# A Minibinder Against a Japanese Beetle PBP/GOBP Protein

The target is a protein of the pheromone-binding and general odorant-binding (PBP/GOBP) family from the Japanese beetle, Popillia japonica. Its site spans helices and neighboring loops, mixing nonpolar patches with polar and positively charged side chains.

Target sequence: MKYVFATIYLSIYLSLVTCLTKEEVIQTVQQCAQEFNLSIQQVTSLRATAMANIDPDTNSKCFASCVAKKTNVVQNGKINEEVAKSVDAAAASVDLGPCQGVTGSDECDTNFQITKCAMQQFSKLNLNLI

The binder has 89 residues and three helices, the second of which supplies most of the interface.

Starting binder sequence: NPFLSEEEQRGLLGDLEEMLEEYKRLVDSYKRTKGKDEERAREILLKTKISLISIEDYLKYLAMADIMEEEEAKRIFEERVRLLEEALA

Folding the sequences together gives this model.
């Protein structure tokens, strides 16, 4: 579990390893954070907040939507399972079926809820902390 | 890191130190409260776990952005996990 620290979780809400370089992932995160006025601390707290089932503010939801769209993890309000699962060979067995059909009150909320759902499915593989 | 100046990178490392200090305060508060006020201890423990997850993702960002070596980030995180494990024992 601890030995997969660097590869599996950071990639889930940021982008897919096979489709984007590390530099492209960081650039996307920074661009979306700047667009929605988030600090990196706020960005890196989103998973913890979602796992605690605390609704973030609108700007945080729109940030998650921005990243999900730019990385093509979400397309037309639906999760792209092939893209989302290409993160790591260990993650390929994760069932994202529960995340299809997830919707919210608007585009930002919908894409945030899809991203949150995906994070929750991947977390079931790795940690008992939540 | 082609996206952040050295000054900006140092600021991010300073912010990490602040996060680690807050986490330590939460762990210590949990240790003082458990066995005395279990409802409050559970609330503190939830905050502590949230802080630890946030630290994990922050360390991954620093490593991915080449601000910190991956092995150093892993060492820092593992040390913090041990602190909580000891507090839970």
């Amino acid at each position: 579990m601890k030995y997969v620290f660097a590869t599996i979780y950071l990639s889930i809400y940021l982008s897919l390893v096979t489709c984007l370089t590390k530099e492209e992932v960081i650039q996307t995160v920074q661009q979306c954070a700047q667009e929605f006025n988030l600090s990196i601390q706020q960005v890196t707290s989103l998973r913890a907040t979602a796992m605690a089932n605390i609704d973030p503010d609108t700007n945080s939801k729109c940030f998650a939507s921005c990243v999900a769209k730019k990385t093509n993890v979400v397309q037309n309000g639906k999760i792209n399972e092939e893209v989302a699962k290409s993160v790591d060979a260990a993650a390929a067995s994760v069932d994202l079926g529960p995340c299809q059909g997830v919707t919210g009150s608007d585009e930002c909320d919908t894409n945030f809820q899809i991203t949150k759902c995906a994070m929750q499915q991947f977390s079931k593989l790795n940690l008992n902390l939540i | 890191n082609p996206f952040l100046s050295e000054e900006e990178q140092r600021g991010l490392l300073g912010d990490l130190e602040e996060m680690l200090e807050e986490y330590k305060r939460l762990v210590d508060s949990y240790k003082r409260t458990k066995g005395k006020d279990e409802e409050r201890a559970r609330e503190i423990l939830l905050k502590t776990k949230i802080s630890l997850i946030s630290i994990e993702d922050y360390l991954k960002y620093l490593a991915m952005a080449d601000i910190m070596e991956e092995e150093e980030a892993k060492r820092i995180f593992e040390e913090r996990v041990r602190l909580l494990e000891e507090a839970l024992a």

Every structure and binding outcome here comes from prediction, and none has been measured. Each mutant is built on the baseline, the best design so far, and compared with it.

## Helix 3 and the middle of helix 2

The first mutant has isoleucine in place of Lys60, methionine in place of Glu70 and alanine in place of Val81. It is predicted to bind better and becomes the baseline. On helix 2, Lys60 lies against target Leu10, close to the like charge of target Arg47, whereas Ile60 meets target Phe5. On helix 3, Met70 newly reaches target Phe5 and Ala81 target Tyr3. Added nonpolar contact and reduced repulsion may both contribute.

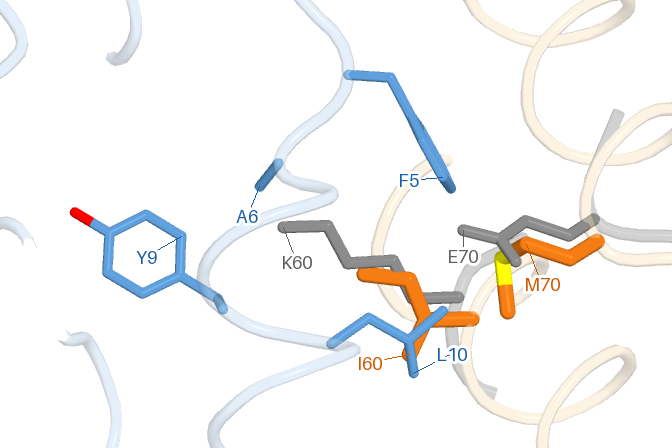
Binder Lys60 to isoleucine and Glu70 to methionine near target Phe5 and Leu10, with old side chains gray, new ones orange and target residues blue. Only one of the repeated predictions is pictured each time, with dashes for its possible hydrogen bonds; the text follows the consensus of the predictions, so the two can differ.

With phenylalanine in place of Tyr58, lysine in place of Tyr61 and arginine in place of Glu85, the design is far less likely to bind, by the model. In the baseline, the helix 2 tyrosines cover a patch around target Ile26, Ile40 and Thr44, while Glu85 hydrogen-bonds to the backbone of target Tyr3. The mutant cannot be placed reliably on the target, so its contacts are unknown.

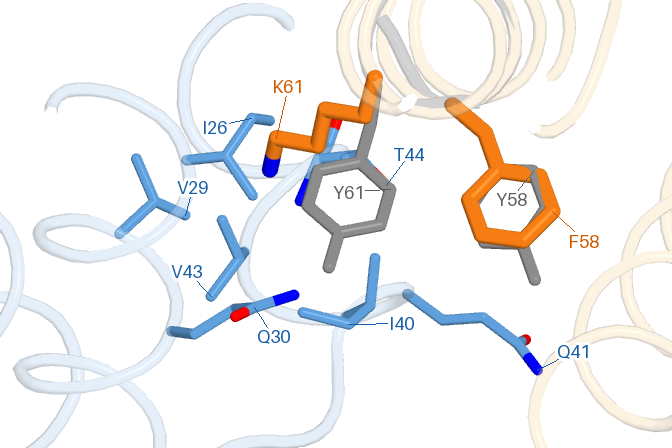
Binder Tyr61 to lysine and Tyr58 to phenylalanine, overlaid on the earlier pose beside target Ile26, Ile40 and Thr44.

Arginine in place of Asp15, with aspartate in place of both Ile60 and Glu78, underperforms in silico. Arg15, on helix 1, touches target Gln41 without the former hydrogen bond. Asp60 gives up isoleucine's contact with target Phe5, and Asp78 loses a marginal one there. A short carboxylate plausibly makes a poor partner for that nonpolar ring.

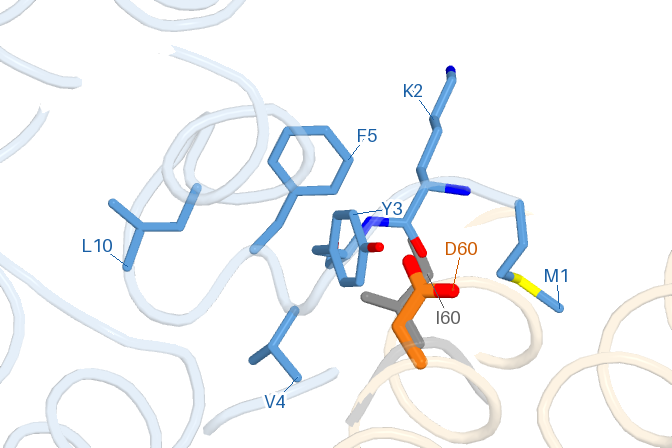
Binder Ile60 to aspartate, with target Phe5 and Leu10.

A mutant carrying isoleucine in place of both Thr48 and Ala81, and lysine in place of Glu85, is predicted to bind worse. Position 48 stays out of contact, and Ile81 only grazes target Tyr3, against which alanine sits closely. Lys85 loses glutamate's contacts with target Met1, Lys2 and Tyr3, including the backbone hydrogen bond. Helix 3 appears to loosen its hold on the target's N terminus.

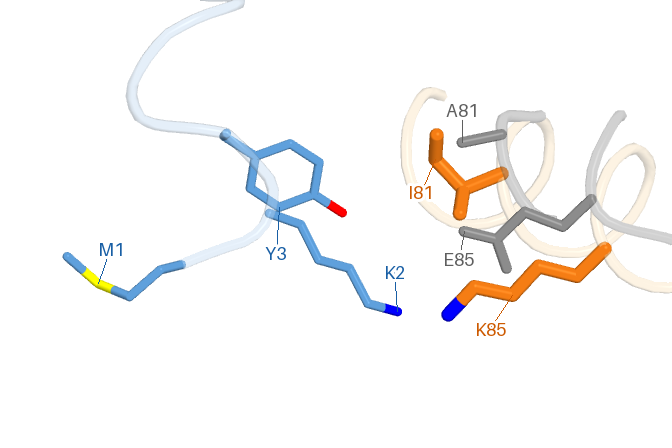
Binder Glu85 to lysine and Ala81 to isoleucine, with target Met1, Lys2 and Tyr3.

## Around target Gln30 and Thr44

Tyrosine in place of Leu4, in the binder's opening loop, is predicted to stabilize the complex and is carried forward. Leucine only brushes target Gln30, while the broader ring rests against it. The backbone of binder Phe3 gains a hydrogen bond to that glutamine as binder Tyr61 loses one, and binder Leu12 reaches target Ile40. This lone substitution probably helps by seating the loop.

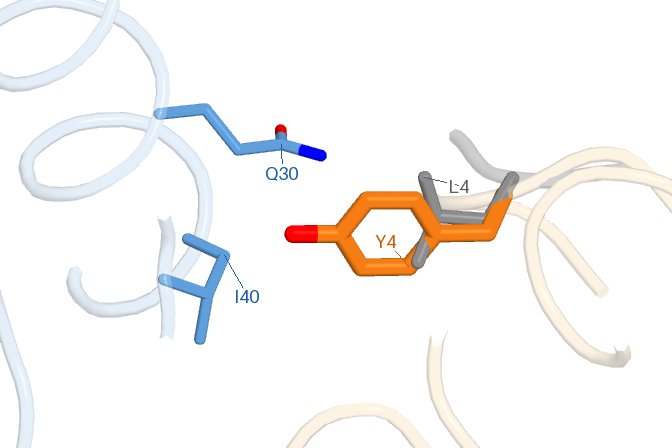
Binder Leu4 to tyrosine, with target Gln30 and Ile40.

Together, arginine in place of Gly14, threonine in place of Tyr58 and valine in place of Ala81 are predicted to be harmless, but bring no gain and are not kept. Tyr58 spans target Ile40, Gln41 and Thr44; the smaller Thr58 instead hydrogen-bonds to target Thr44, which may offset the lost surface. Arg14 finds no steady partner, and Val81 just skims target Met1.

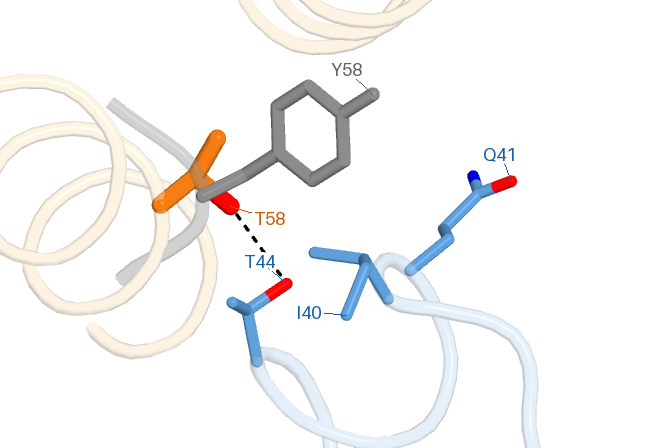
Binder Tyr58 to threonine, with target Ile40, Gln41 and Thr44.

Alanine in place of Lys49, glutamate in place of Asp57 and leucine in place of Tyr58 are predicted to destabilize the complex. Position 49 is out of contact either way, and Glu57 preserves the salt bridge to target Arg47. Leu58 retains only target Thr44, and its side chain cannot hydrogen-bond. The binder also shifts, perhaps to accommodate the longer acid or the missing ring.

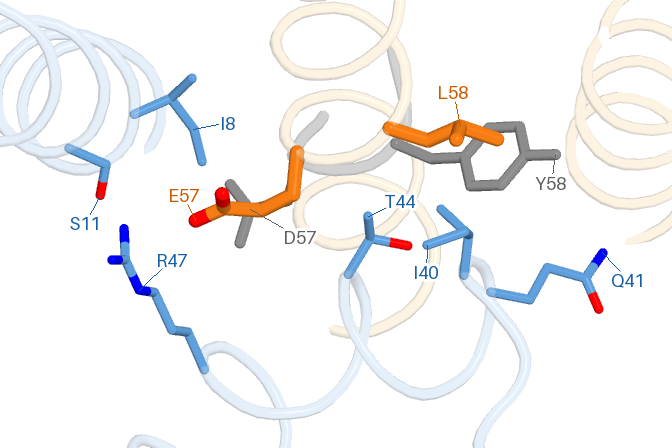
Binder Asp57 to glutamate and Tyr58 to leucine, with target Thr44 and Arg47.

Phenylalanine in place of Tyr61 leaves predicted binding about the same, so tyrosine stays. The ring still covers target Ile26, Val29 and Ile40, losing only target Thr44. The hydroxyl therefore seems dispensable on this largely hydrophobic patch.

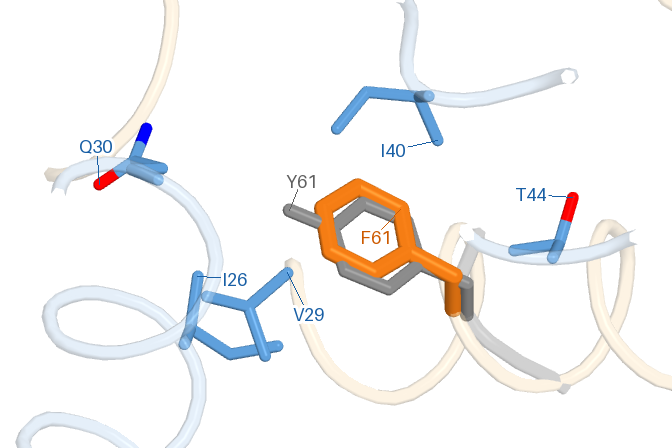
Binder Tyr61 to phenylalanine, with target Ile26, Val29 and Ile40.

## From target Arg47 to the Ile26 patch

The mutant with glutamate in place of Asp15, methionine in place of Ile53 and isoleucine in place of Asp57 is less likely to bind, by the model. Ile57 touches target Thr44 and Arg47 but cannot keep the salt bridge, and binder Glu56 loses its bridge to that arginine too. Glu15 drops the hydrogen bond to target Gln41. These polar losses probably outweigh the new reach of Met53 to target Leu129.

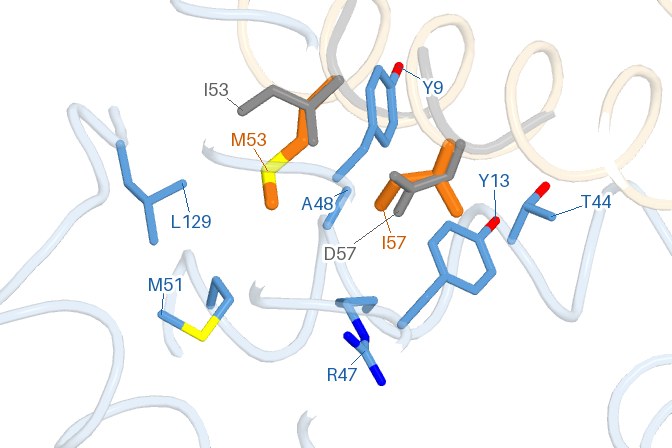
Binder Asp57 to isoleucine and Ile53 to methionine, with target Arg47, Ala48 and Leu129.

Tyrosine in place of both Ile53 and Ala65, with tryptophan in place of Met64, is predicted to be harmful. Tyr53 trades target Ala48 for Leu129 and Ile130. Trp64 adds target Leu14 to methionine's partners, and Tyr65 engages target Ile26 and Gln30. However, binder Phe3 and Tyr4 lose their hold on that glutamine, suggesting that extra bulk on helix 2 displaces the opening loop.

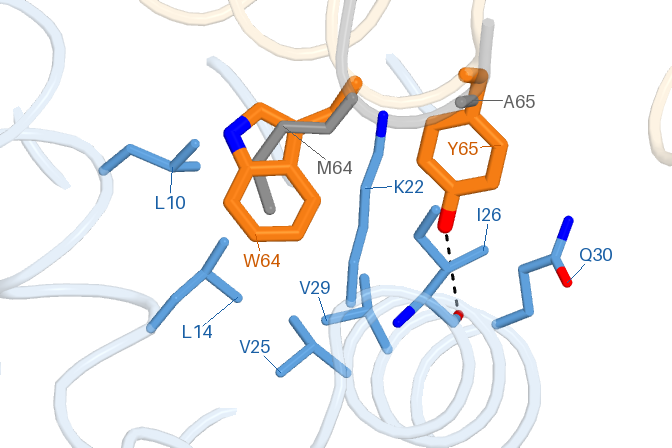
Binder Met64 to tryptophan and Ala65 to tyrosine, with target Lys22, Ile26 and Gln30.

Given glycine in place of Tyr4, isoleucine in place of Glu56 and leucine in place of Met70, the design underperforms badly in silico. Gly4 leaves target Gln30, and the backbone hydrogen bond from binder Phe3 goes too. Ile56 reduces a salt bridge with target Arg47 to a glancing touch. Either loss could matter, and the new contacts of Leu70 with target Ile8 and Tyr9 do not compensate.

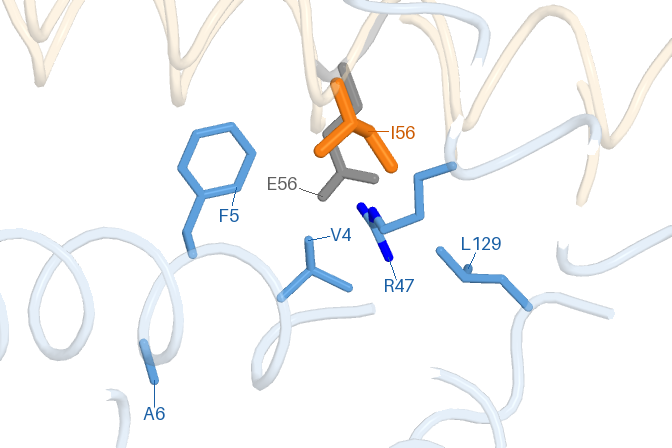
Binder Glu56 to isoleucine, with target Arg47 and Leu129.

With lysine in place of Tyr61 as its only substitution, the design is predicted to bind far worse. No reliable arrangement of the complex emerges. The likely cause is that a flexible, charged chain cannot replace a ring over target Ile26, Val29, Ile40 and Thr44. This substitution could by itself account for the earlier mutant that contains it.

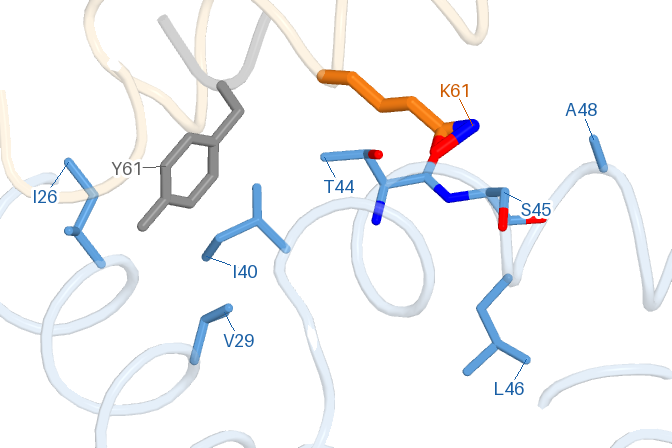
Binder Tyr61 to lysine, with target Ile26, Val29, Ile40 and Thr44.

## Helix 2 and its flanks

Arginine in place of Tyr58 performs about as well as the baseline in silico and is not adopted. It gives up target Ile40 and Gln41 but stays against Thr44 and hydrogen-bonds to it. Elsewhere, binder Tyr4 switches from packing to hydrogen bonding at target Gln30, and binder Lys49 reaches target Leu129. Gains and losses appear to balance.

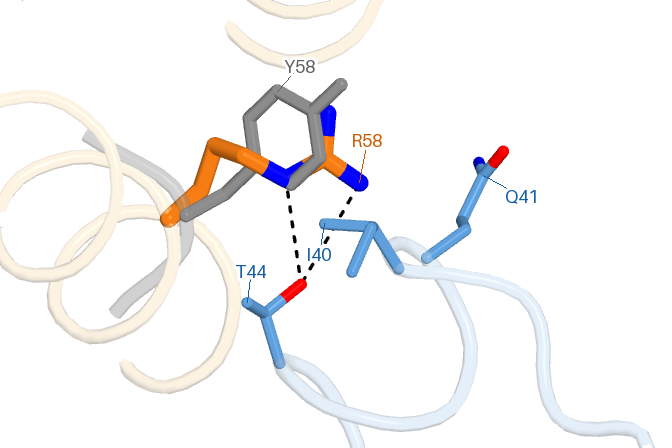
Binder Tyr58 to arginine, with target Ile40, Gln41 and Thr44.

Leucine in place of Tyr4, plus tryptophan in place of both Lys49 and Ile60, is predicted to destabilize the complex. Trp49 finds target Met51, and Trp60 exchanges a faint contact with target Thr7 for a fuller one with Val25. Yet the binder shifts, and positions 3 and 4 again release target Gln30. The new rings apparently cannot make up for the unseated loop, and may contribute to the shift.

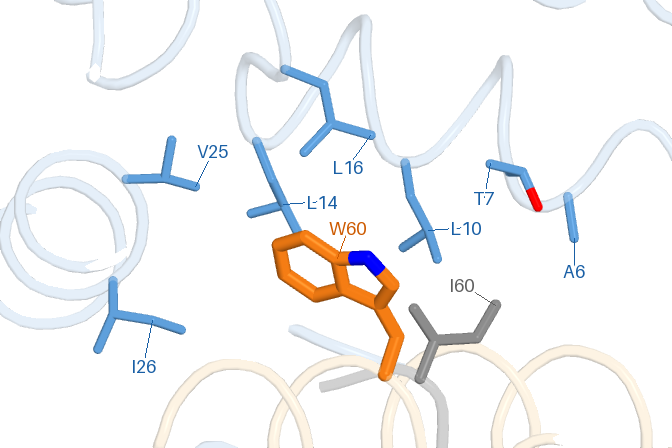
Binder Ile60 to tryptophan, with target Thr7 and Val25.

A mutant with methionine in place of Ile50, histidine in place of Tyr58 and lysine in place of Ile60 outperforms the baseline in silico and replaces it. Where Ile50 meets only target Ala52, the longer, flexible Met50 also covers Ala48 and Ile54. His58 stays against target Gln41 and Thr44, hydrogen-bonding to the latter, and Lys60 bonds to the backbone of target Tyr9. The credit cannot be divided, but the return of lysine shows that isoleucine is not required at position 60.

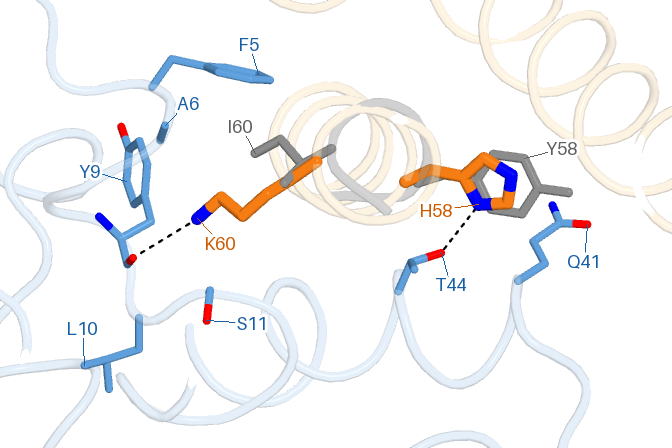
Binder Ile60 to lysine and Tyr58 to histidine, with target Tyr9, Gln41 and Thr44.

Methionine in place of Leu12, on helix 1, is predicted to be neutral, and leucine is retained. Either nonpolar side chain lies against target Ile40. Binder Met64 loses target Val17 and binder Ala65 loses target Ile26, at no evident cost.

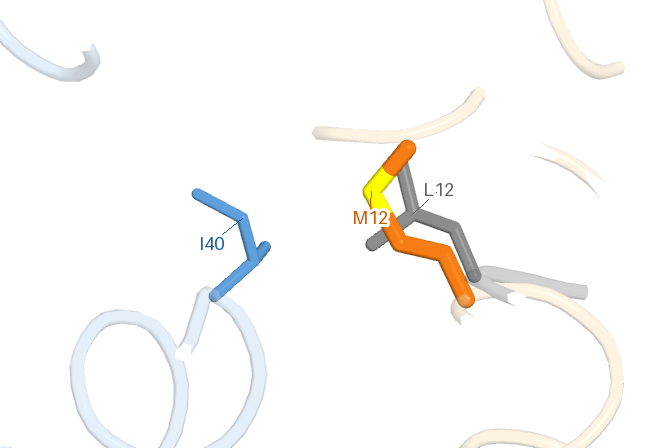
Binder Leu12 to methionine, with target Ile40.

Proline in place of Ser5, serine in place of His58 and threonine in place of Lys60 leave the design about as likely to bind, by the model, and the baseline stands. Position 5 remains off the interface. Ser58 touches target Thr44 without histidine's hydrogen bond, and Thr60 loses the bond to target Tyr9. The contacts do not explain why these losses are tolerated, but neither bond appears essential.

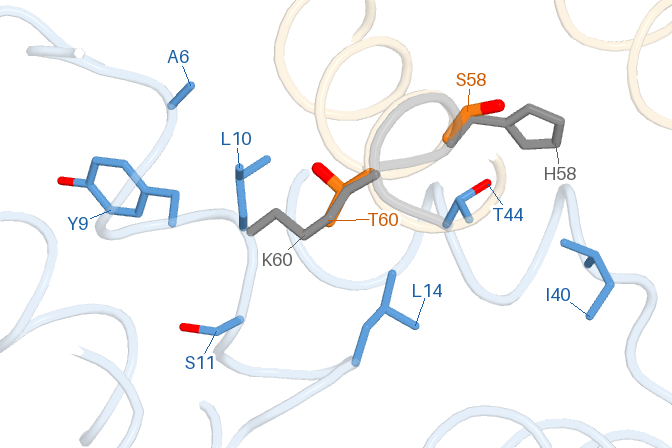
Binder Lys60 to threonine and His58 to serine, with target Tyr9 and Thr44.

## The whole interface

The best design carries Tyr4, Met50, His58, Met70 and Ala81, with the original lysine restored at position 60. It is predicted to bind far better than the start, with a confidently modelled interface.

Final binder sequence: NPFYSEEEQRGLLGDLEEMLEEYKRLVDSYKRTKGKDEERAREILLKTKMSLISIEDHLKYLAMADIMEMEEAKRIFEERARLLEEALA

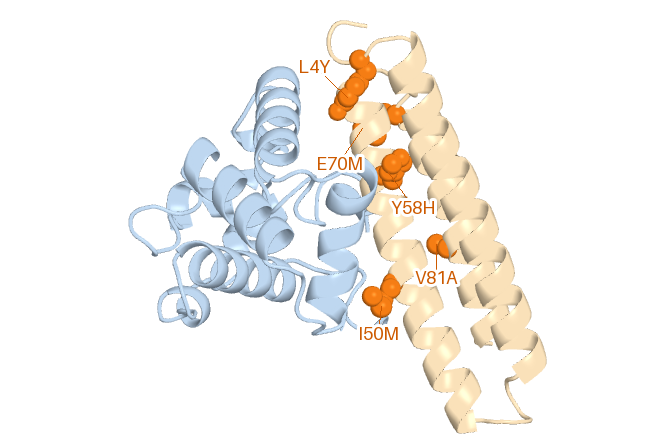
The final complex, with the target pale blue, the binder pale orange and side chains that differ from the start as orange spheres.

The predictions most clearly favor an aromatic ring at binder position 61, over target Ile26, Val29 and Ile40, and tyrosine at binder position 4, against target Gln30. Single substitutions support both.

Combined substitutions suggest, less firmly, keeping binder Glu56 and Asp57 opposite target Arg47, and a flexible nonpolar residue at position 50 near target Ala48 and Ala52. Binder position 58 accepts side chains of very different sizes that can hydrogen-bond, while position 60 tolerates lysine, threonine or isoleucine.

The predictions argue against lysine at position 61, against removing the acids that face target Arg47, and against bulky additions to helix 2 that come at the expense of the loop's contact with target Gln30.